A tyrosine stands on a helix of the target, the only aromatic side chain in a site otherwise built of aliphatic, polar and charged residues. The site takes in that helix, a neighboring strand and the loops at either end of the strand. The target is a YbaB/EbfC family DNA-binding protein from Nocardia, and its partner here is a helical minibinder of 69 residues.

Target sequence: MGGEHVDQRRARAEKIDEAIGVVRAQARAADRSMAIEVDAYGQITQIKLAPHAAAEGTQQLERTIIEQYRAARADAETQAHKVYEQFLRNEKKDAAPATPQPEWADPDDAQPVRLWANTR

Starting binder sequence: SKTLWEKYVELFEEKGDPEAKQLVKELDKLVELASGDPEKKEEAEKAAIRILKEIWPDEFEEIKKEVLA

Modelled complex:
């Protein structure tokens, strides 16, 4: 079993990168003038403008697009941080396994109290 | 002659990342919607440039060097 150290670390790094890479966040203008989708790296993966998006003027539409882009980007970054924090918690469990885990089962699934962490 | 926005569109289609091309394509629809009024078209083009600069400042500045060269 001697050759797996490098492969396992590489596989974990690739899993984290893959999970962050699928993060998407969306924002929509309240007046339905536009919608935008952004990934964790700030790339726009989709943007759509309604046919009447400039009905209240180009200046208003410009502010709306930038505002929604910033909101979607912040949300995507927050989601990516949560993915990374989840990974760190799982590494702590793996490094000091006090309880055997099924492949996809999380011990937290068997502890209802932890499923709602912002309440006690 | 070509407007500043038209130069940006051309260079982004030639050299831009796929995501930048998609943003430019949607912004060009904004300009197209205003094409019946020259003053509104000019305003739409300026807005499109400001949006590109805000969202992709590094790539915008790289392309700007070629537009102004």
């Amino acid at each position: 079993m001697g050759g797996e150290h490098v492969d396992q670390r590489r596989a974990r790094a690739e899993k984290i990168d893959e999970a962050i890479g699928v993060v998407r966040a969306q924002a929509r203008a309240a007046d339905r003038s536009m919608a935008i989708e952004v990934d964790a790296y700030g790339q726009i993966t989709q943007i759509k403008l309604a046919p009447h998006a400039a009905a209240e003027g180009t200046q208003q539409l410009e502010r709306t697009i930038i505002e929604q882009y910033r909101a979607a980007r912040a949300d995507a970054e927050t989601q990516a941080h949560k993915v990374y924090e989840q990974f760190l918690r799982n590494e702590k469990k793996d490094a000091a396994p006090a309880t055997p885990q099924p492949e996809w089962a999380d011990p937290d699934d068997a502890q209802p109290v932890r499923l709602w962490a912002n309440t006690r | 002659s070509k407007t500043l926005w038209e130069k940006y569109v051309e260079l982004f289609e030639e050299k831009g990342d796929p995501e930048a091309k998609q943003l430019v394509k949607e912004l060009d629809k904004l300009v197209e919607l205003a094409s019946g009024d020259p003053e509104k078209k000019e305003e739409a083009e300026k807005a499109a440039i400001r949006i590109l600069k805000e969202i992709w400042p590094d790539e915008f500045e790289e392309i700007k060097k070629e537009v102004l060269a």

Every structure and binding effect described here is computed, and none is measured. Each step makes one or more swaps in the incumbent, the best binder so far, and compares the variant with it.

## Step 1: Glu26Ser

Glu26Ser shortens an acidic side chain on the binder's second helix to a small hydroxyl group. The starting binder cannot be placed reliably on the target, so what Glu26 touches is unknown.

With Glu26Ser logged, predicted affinity for the target worsens. The variant's placement is also uncertain, and no contact can be cited to explain the drop. Glu26 stays.

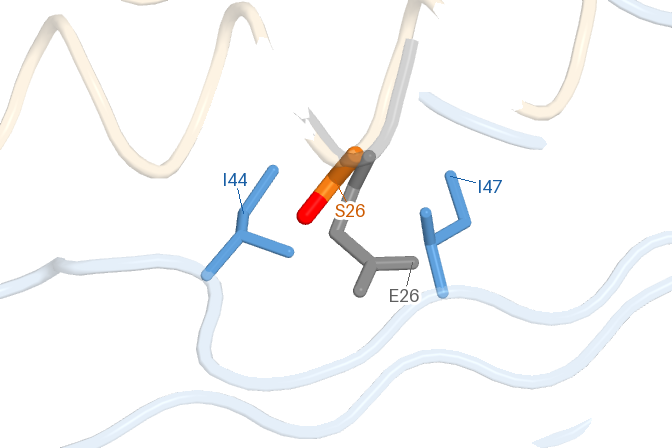
Glu26Ser near target Ile44 and Ile47, with the old binder laid onto the new pose, the old side chain in gray, the new one in orange and the target's residues in blue. Dashes in these pictures mark polar contacts in a single prediction; the text goes by what most predictions agree on, which may be fewer bonds.

## Step 2: Glu43Ile

Glu43Ile trades a charge on the binder's third helix for a branched hydrocarbon. The glutamate has no established partner.

So, the Glu43Ile variant versus the incumbent: the variant is predicted to bind more weakly. It has no dependable pose either. Added hydrophobic surface generally helps only where it meets a matching surface, and nothing shows that it does here. The swap is dropped.

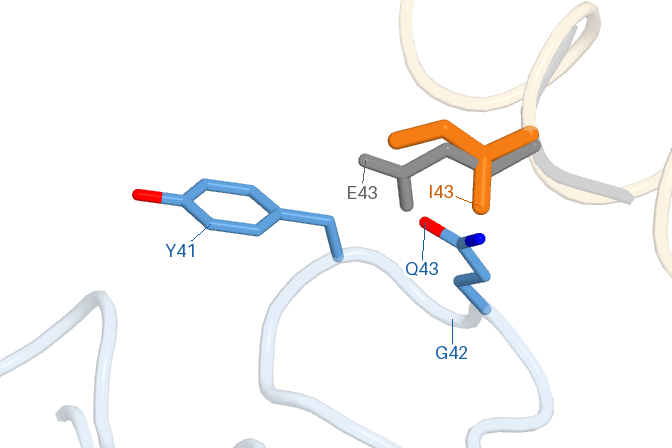
Glu43Ile with target Tyr41, Gly42 and Gln43, the old binder superposed on the new pose.

## Step 3: Ile51Leu

Ile51Leu moves the branch point of a side chain on the binder's third helix, whose contacts are so far undefined.

Ile51Leu leaves predicted binding to the target about unchanged. The docking remains unresolved, though a tie is plausible for two residues so alike in size and oiliness. The incumbent keeps Ile51.

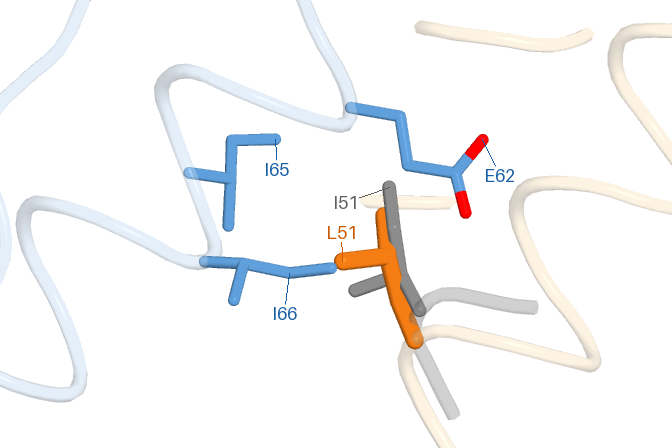
Ile51Leu with target Glu62, Ile65 and Ile66.

## Step 4: Arg50His

Next door on the same helix, Arg50His replaces a long, positive side chain with a shorter, mostly neutral ring. No partner can yet be assigned to the arginine.

After Arg50His, the binder is expected to hold on to the target about as tightly as the incumbent does. Neither has a trustworthy pose, so the tie says little about what this position needs. Arg50 remains.

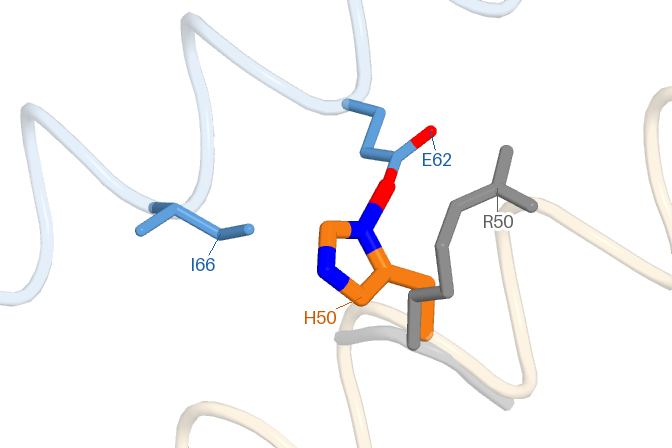
Arg50His with target Glu62 and Ile66.

## Step 5: Ile55Trp

Ile55Trp puts the largest aromatic side chain at the end of the binder's third helix, where the isoleucine's contacts are unknown.

Owing to Ile55Trp, the modelled complex weakens. Excess bulk is a possible cause, but the variant offers no reliable geometry against which to check that idea. Ile55 is retained.

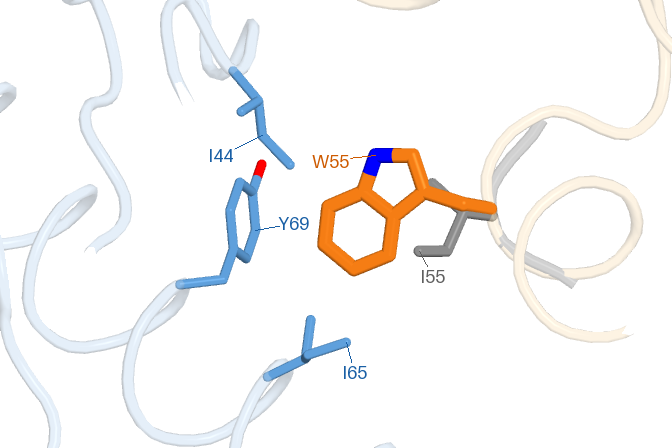
Ile55Trp with target Ile44, Ile65 and Tyr69, the old binder overlaid on the new pose.

## Step 6: Leu23Arg and Arg50Leu

Leu23Arg adds a positive charge to the binder's second helix, while Arg50Leu removes one from the third. Neither original residue has a defined place on the target.

With both swaps logged, computed affinity for the target worsens. The pose is still unsettled, and the loss could come from either swap or from both. The starting binder remains the incumbent.

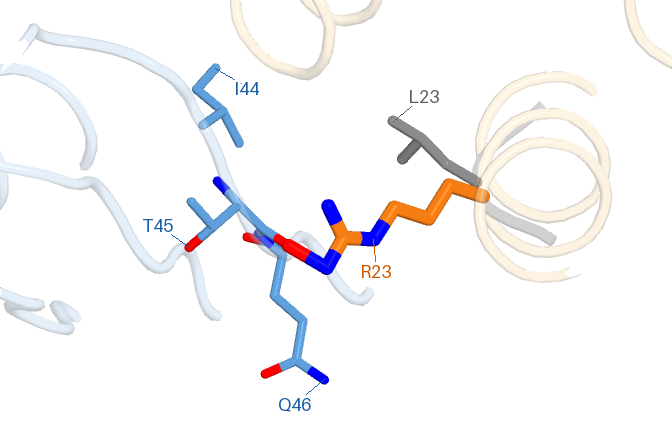
Leu23Arg with target Ile44, Thr45 and Gln46, the old binder laid onto the new pose.

## Step 7: Trp56Tyr

Trp56Tyr exchanges an indole for a phenol in the loop just past the binder's third helix. The tryptophan's partners, too, are unknown.

So, the Trp56Tyr variant versus the incumbent: the variant is predicted to bind far more tightly. The binder now takes a well-defined position, with Tyr56 lying against target Gln43 and Ile44 and hydrogen bonding to the backbone of that isoleucine.

Tyrosine offers a flat ring for packing and a hydroxyl at its tip. That combination probably suits a target loop presenting both a hydrophobic side chain and accessible backbone, and because hydrogen bonds are directional, it may help fix the binder's orientation. This variant becomes the incumbent.

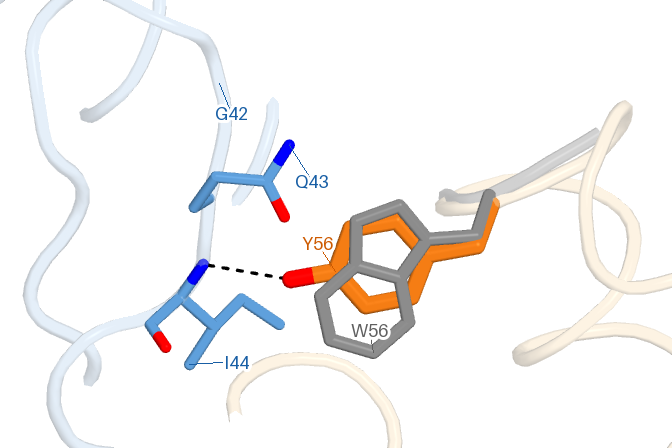
Trp56Tyr with target Gly42, Gln43 and Ile44.

## Step 8: Gln22Phe

Gln22Phe replaces an amide on the binder's second helix with an aromatic ring. The glutamine hydrogen bonds to the backbone of Thr45 in the target's strand.

Gln22Phe weakens predicted binding to the target. The ring rests along target Thr45, Gln46 and Ile47, but the hydrogen bond is gone. A broad, rigid ring may cover polar groups on this strand while giving them nothing to bond with, so touching more of the target need not help. The swap is set aside.

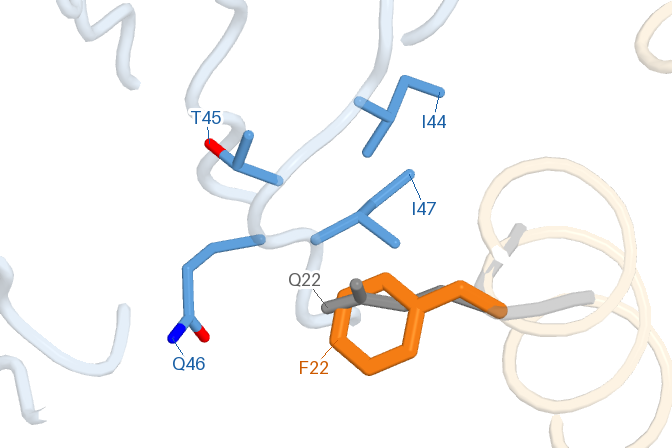
Gln22Phe with target Ile44, Thr45, Gln46 and Ile47.

## Step 9: Arg50His and Tyr56Met

Arg50His is now paired with Tyr56Met. In the incumbent, Arg50 lies against target Glu62 and forms a salt bridge with it, while Tyr56 meets target Gln43 and Ile44 and bonds to the latter's backbone.

After these swaps, the binder is expected to hold on to the target far more loosely than the incumbent does. Its His50 still touches target Glu62, with a hydrogen bond in place of the salt bridge. Its Met56 finds no lasting partner, and its Leu33 leaves target Pro51.

Step 7 makes the missing tyrosine a likely cause. The histidine may contribute as well, since its earlier tie came in a binder with no settled pose. Neither swap is kept.

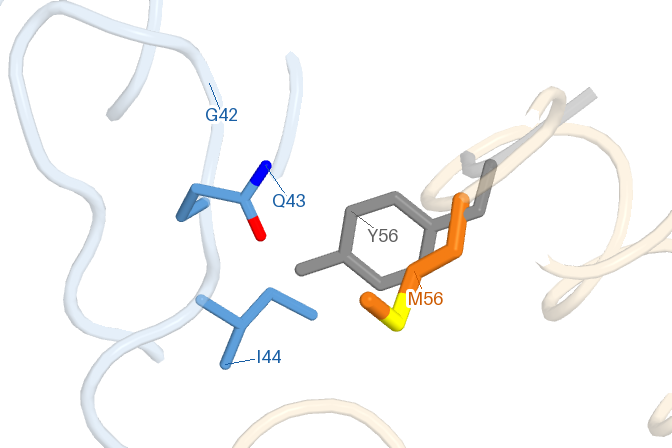
Tyr56Met with target Gly42, Gln43 and Ile44.

## Step 10: Ala44Val

Ala44Val enlarges a small side chain on the binder's third helix. The alanine only grazes target Thr58.

Owing to Ala44Val, the modelled complex strengthens. The valine itself still only brushes that threonine, and the differences appear elsewhere. Binder Leu27 now meets target Leu49, binder Leu30 reaches target Ala53, and binder Ala47 settles on target Thr58, while binder Ile55 parts from target Ile44.

The extra bulk may adjust how the binder's helices sit, bringing other side chains against the target. A swap can thus matter without adding a contact of its own. Val44 joins Tyr56 in the incumbent.

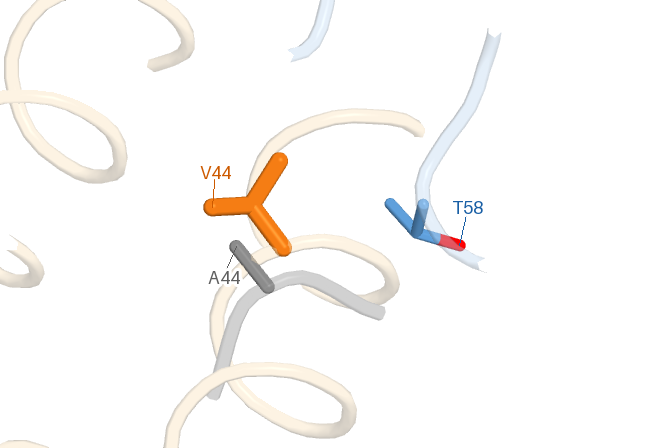
Ala44Val with target Thr58.

## Step 11: Glu26Lys

Glu26Lys reverses a charge on the binder's second helix. The glutamate lies across target Ile47, Lys48 and Leu49, forming a salt bridge with the lysine and a hydrogen bond to the leucine's backbone.

With Glu26Lys logged, predicted affinity for the target worsens sharply. The new lysine still touches target Ile47 and Leu49 but makes neither polar interaction. Binder Leu27 loses target Leu49, and binder Glu43 takes over from binder Ala47 against target Thr58.

A lysine side chain cannot accept a hydrogen bond as a carboxylate does, and its charge probably repels target Lys48. Glu26 stays.

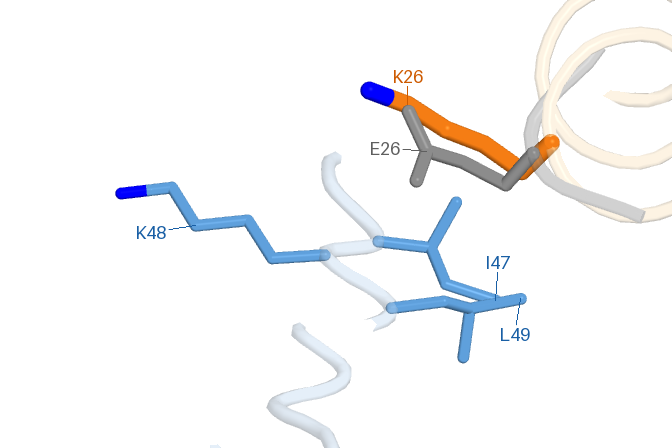
Glu26Lys with target Ile47, Lys48 and Leu49.

## Step 12: Leu27Phe

Leu27Phe enlarges the next residue on the binder's second helix, a leucine that rests on target Leu49.

So, the Leu27Phe variant versus the incumbent: the variant is computed to bind much more weakly. The ring keeps target Leu49 and reaches target Ile65, but its neighbors lose their footing. Binder Gln22 gives up its bond to the backbone of target Thr45, binder Leu23 leaves target Ile44, and binder Leu30 leaves target Leu61.

Losses on both sides of the swap suggest that the ring acts as a wedge, propping the helix away from the target. Leu27 is retained.

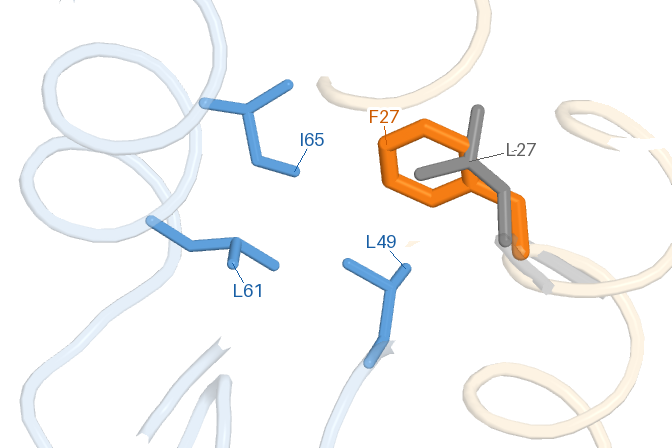
Leu27Phe with target Leu49, Leu61 and Ile65.

## Step 13: Ala47Thr

Ala47Thr adds a hydroxyl and a methyl group on the binder's third helix, where the alanine sits against target Thr58.

Ala47Thr leaves predicted binding to the target essentially unchanged. The threonine keeps that contact, hydrogen bonds to target Thr58 and also touches target Glu62. The new bond may only repay the cost of taking a hydroxyl out of water and placing a beta-branched residue in a helix. The incumbent keeps Ala47.

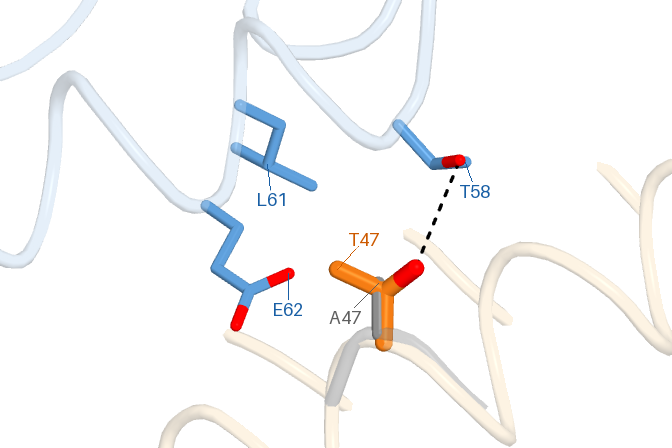
Ala47Thr with target Thr58, Leu61 and Glu62.

## Step 14: Ile55Trp

Ile55Trp comes up again, this time in a binder with a defined pose, where the isoleucine leans on target Tyr69.

After Ile55Trp, the binder is expected to hold on to the target much more loosely than the incumbent does. It can no longer be placed with confidence, so there are no new contacts to inspect. Together with step 5, this suggests that an indole is too large here, perhaps disturbing the binder's adjacent Tyr56. The swap is dropped.

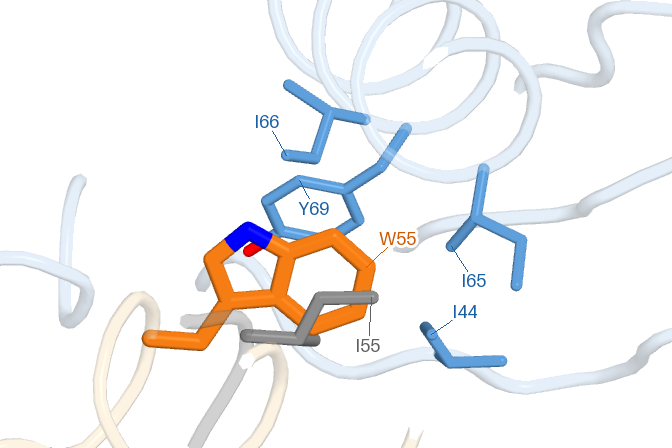
Ile55Trp with target Ile44, Ile65, Ile66 and Tyr69.

## Step 15: Glu19Gly and Gln22Leu

Glu19Gly and Gln22Leu alter neighboring turns near the start of the binder's second helix. The glutamate lies against target Gln43 and Ile44, and the glutamine now hydrogen bonds to the backbone of target Thr45 and Ile47.

Owing to this pair of swaps, the modelled complex strengthens. Binder Gly19 uses its own backbone to hydrogen bond with target Gln43, and binder Leu22 rests on target Thr45. Further hydrogen bonds join binder Tyr56 to target Gln43 and binder Lys40 to the backbone of target Ala54, while binder Ala47 slips off target Thr58.

Removing the glutamate side chain may let the target's loop come closer, and leucine may fit the strand more easily than phenylalanine does. Neither swap is tested alone, so the credit belongs to the pair. Both enter the incumbent.

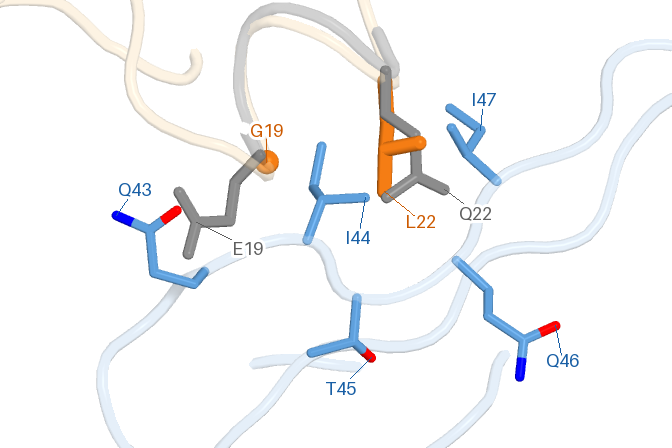
Gln22Leu and Glu19Gly with target Gln43, Ile44, Thr45, Gln46 and Ile47.

## Step 16: Leu22Lys and Leu30Pro

Leu22Lys and Leu30Pro replace two leucines on the binder's second helix. The first touches target Thr45, and the second sits among target Leu49, Ala53 and Leu61.

With both swaps logged, predicted affinity for the target is roughly maintained. The lysine still meets target Thr45, and the proline keeps target Leu49 and Leu61. Binder Leu27, Leu33 and Lys40 lose their respective contacts with target Leu49, Pro51 and Ala54, while binder Glu43 gains target Thr58 and binder Ala47 gains target Glu62.

Lysine's hydrocarbon stem can plausibly stand in for leucine. Proline usually strains a helix, and gains along the third helix may offset that, though the contacts do not fully explain the tie. Neither swap is carried forward.

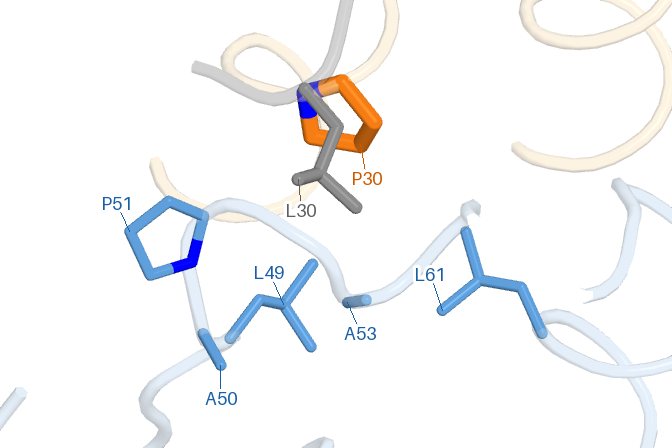
Leu30Pro with target Leu49, Ala50, Pro51, Ala53 and Leu61.

## Step 17: Ala69Pro

Ala69Pro changes the binder's C-terminal residue, which lies outside the helices and has no persistent contact with the target.

So, the Ala69Pro variant versus the incumbent: they are predicted to bind about the same. The proline also stays clear of the target, which probably accounts for the tie. The bond from binder Lys40 to the backbone of target Ala54 disappears without evident cost. The incumbent stands.

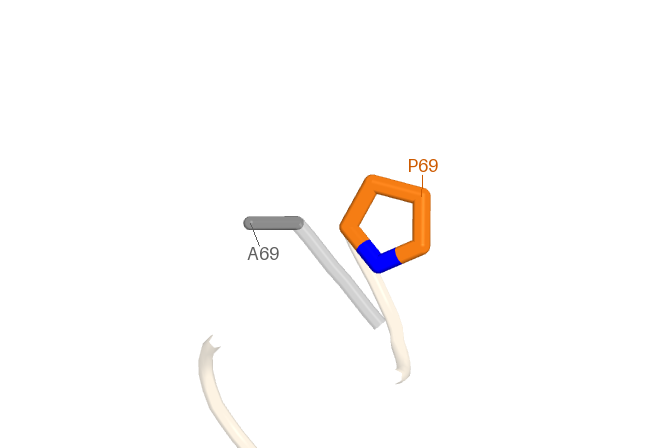
Ala69Pro, with no target residue near enough to be drawn.

## The resulting binder

The best design overall is the variant from step 15, which carries Glu19Gly, Gln22Leu, Ala44Val and Trp56Tyr. It is predicted to bind far better than the starting binder, and its interface is modelled with confidence.

Final binder sequence: SKTLWEKYVELFEEKGDPGAKLLVKELDKLVELASGDPEKKEEVEKAAIRILKEIYPDEFEEIKKEVLA

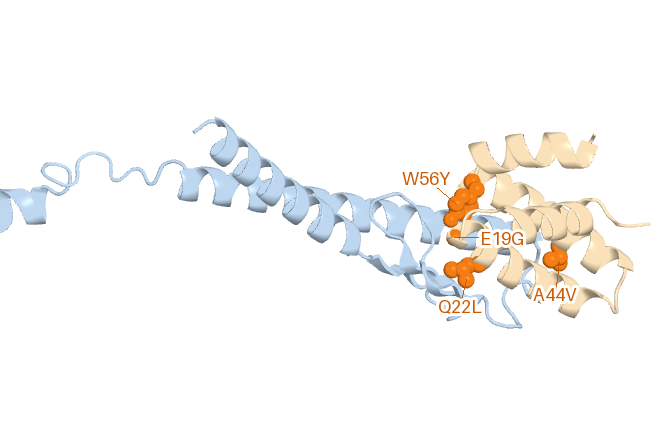
The whole final complex, with the target in pale blue, the binder in pale orange and the side chains that differ from the start as orange spheres.

## What the target wants

At the target's Gln43 and Ile44 loop, the predictions most clearly favor a tyrosine at binder position 56, able both to pack and to hydrogen bond. Beside it, binder Leu23 covers target Ile44, and binder Gly19 and Leu22 are favored as a pair.

Along the target's strand, they favor glutamate at binder position 26, lying against target Lys48 and bonding to the backbone of target Leu49, although its salt bridge is absent from the final model. Binder Leu27 and Leu30 supply medium-sized aliphatic side chains around target Leu49. The contacts of binder Leu33 and Lys40 appear more dispensable.

Against the target's helix, the favored design combines complementary charges with compact hydrophobic groups. Binder Arg50 pairs with target Glu62 and binder Glu54 with target Arg70, though neither pairing is tested alone in a well-placed binder. Binder Ile51 meets target Glu62 and Ile65, and binder Ile55 meets target Tyr69. Valine is preferred to alanine at binder position 44, apparently for its indirect effect on packing.

The predictions argue against a positive charge at binder position 26, against giving up the binder's Tyr56, and against large aromatic rings at binder positions 22, 27 and 55. They favor a close fit of modest hydrophobic side chains, with polar groups placed to meet the target's backbone and charges.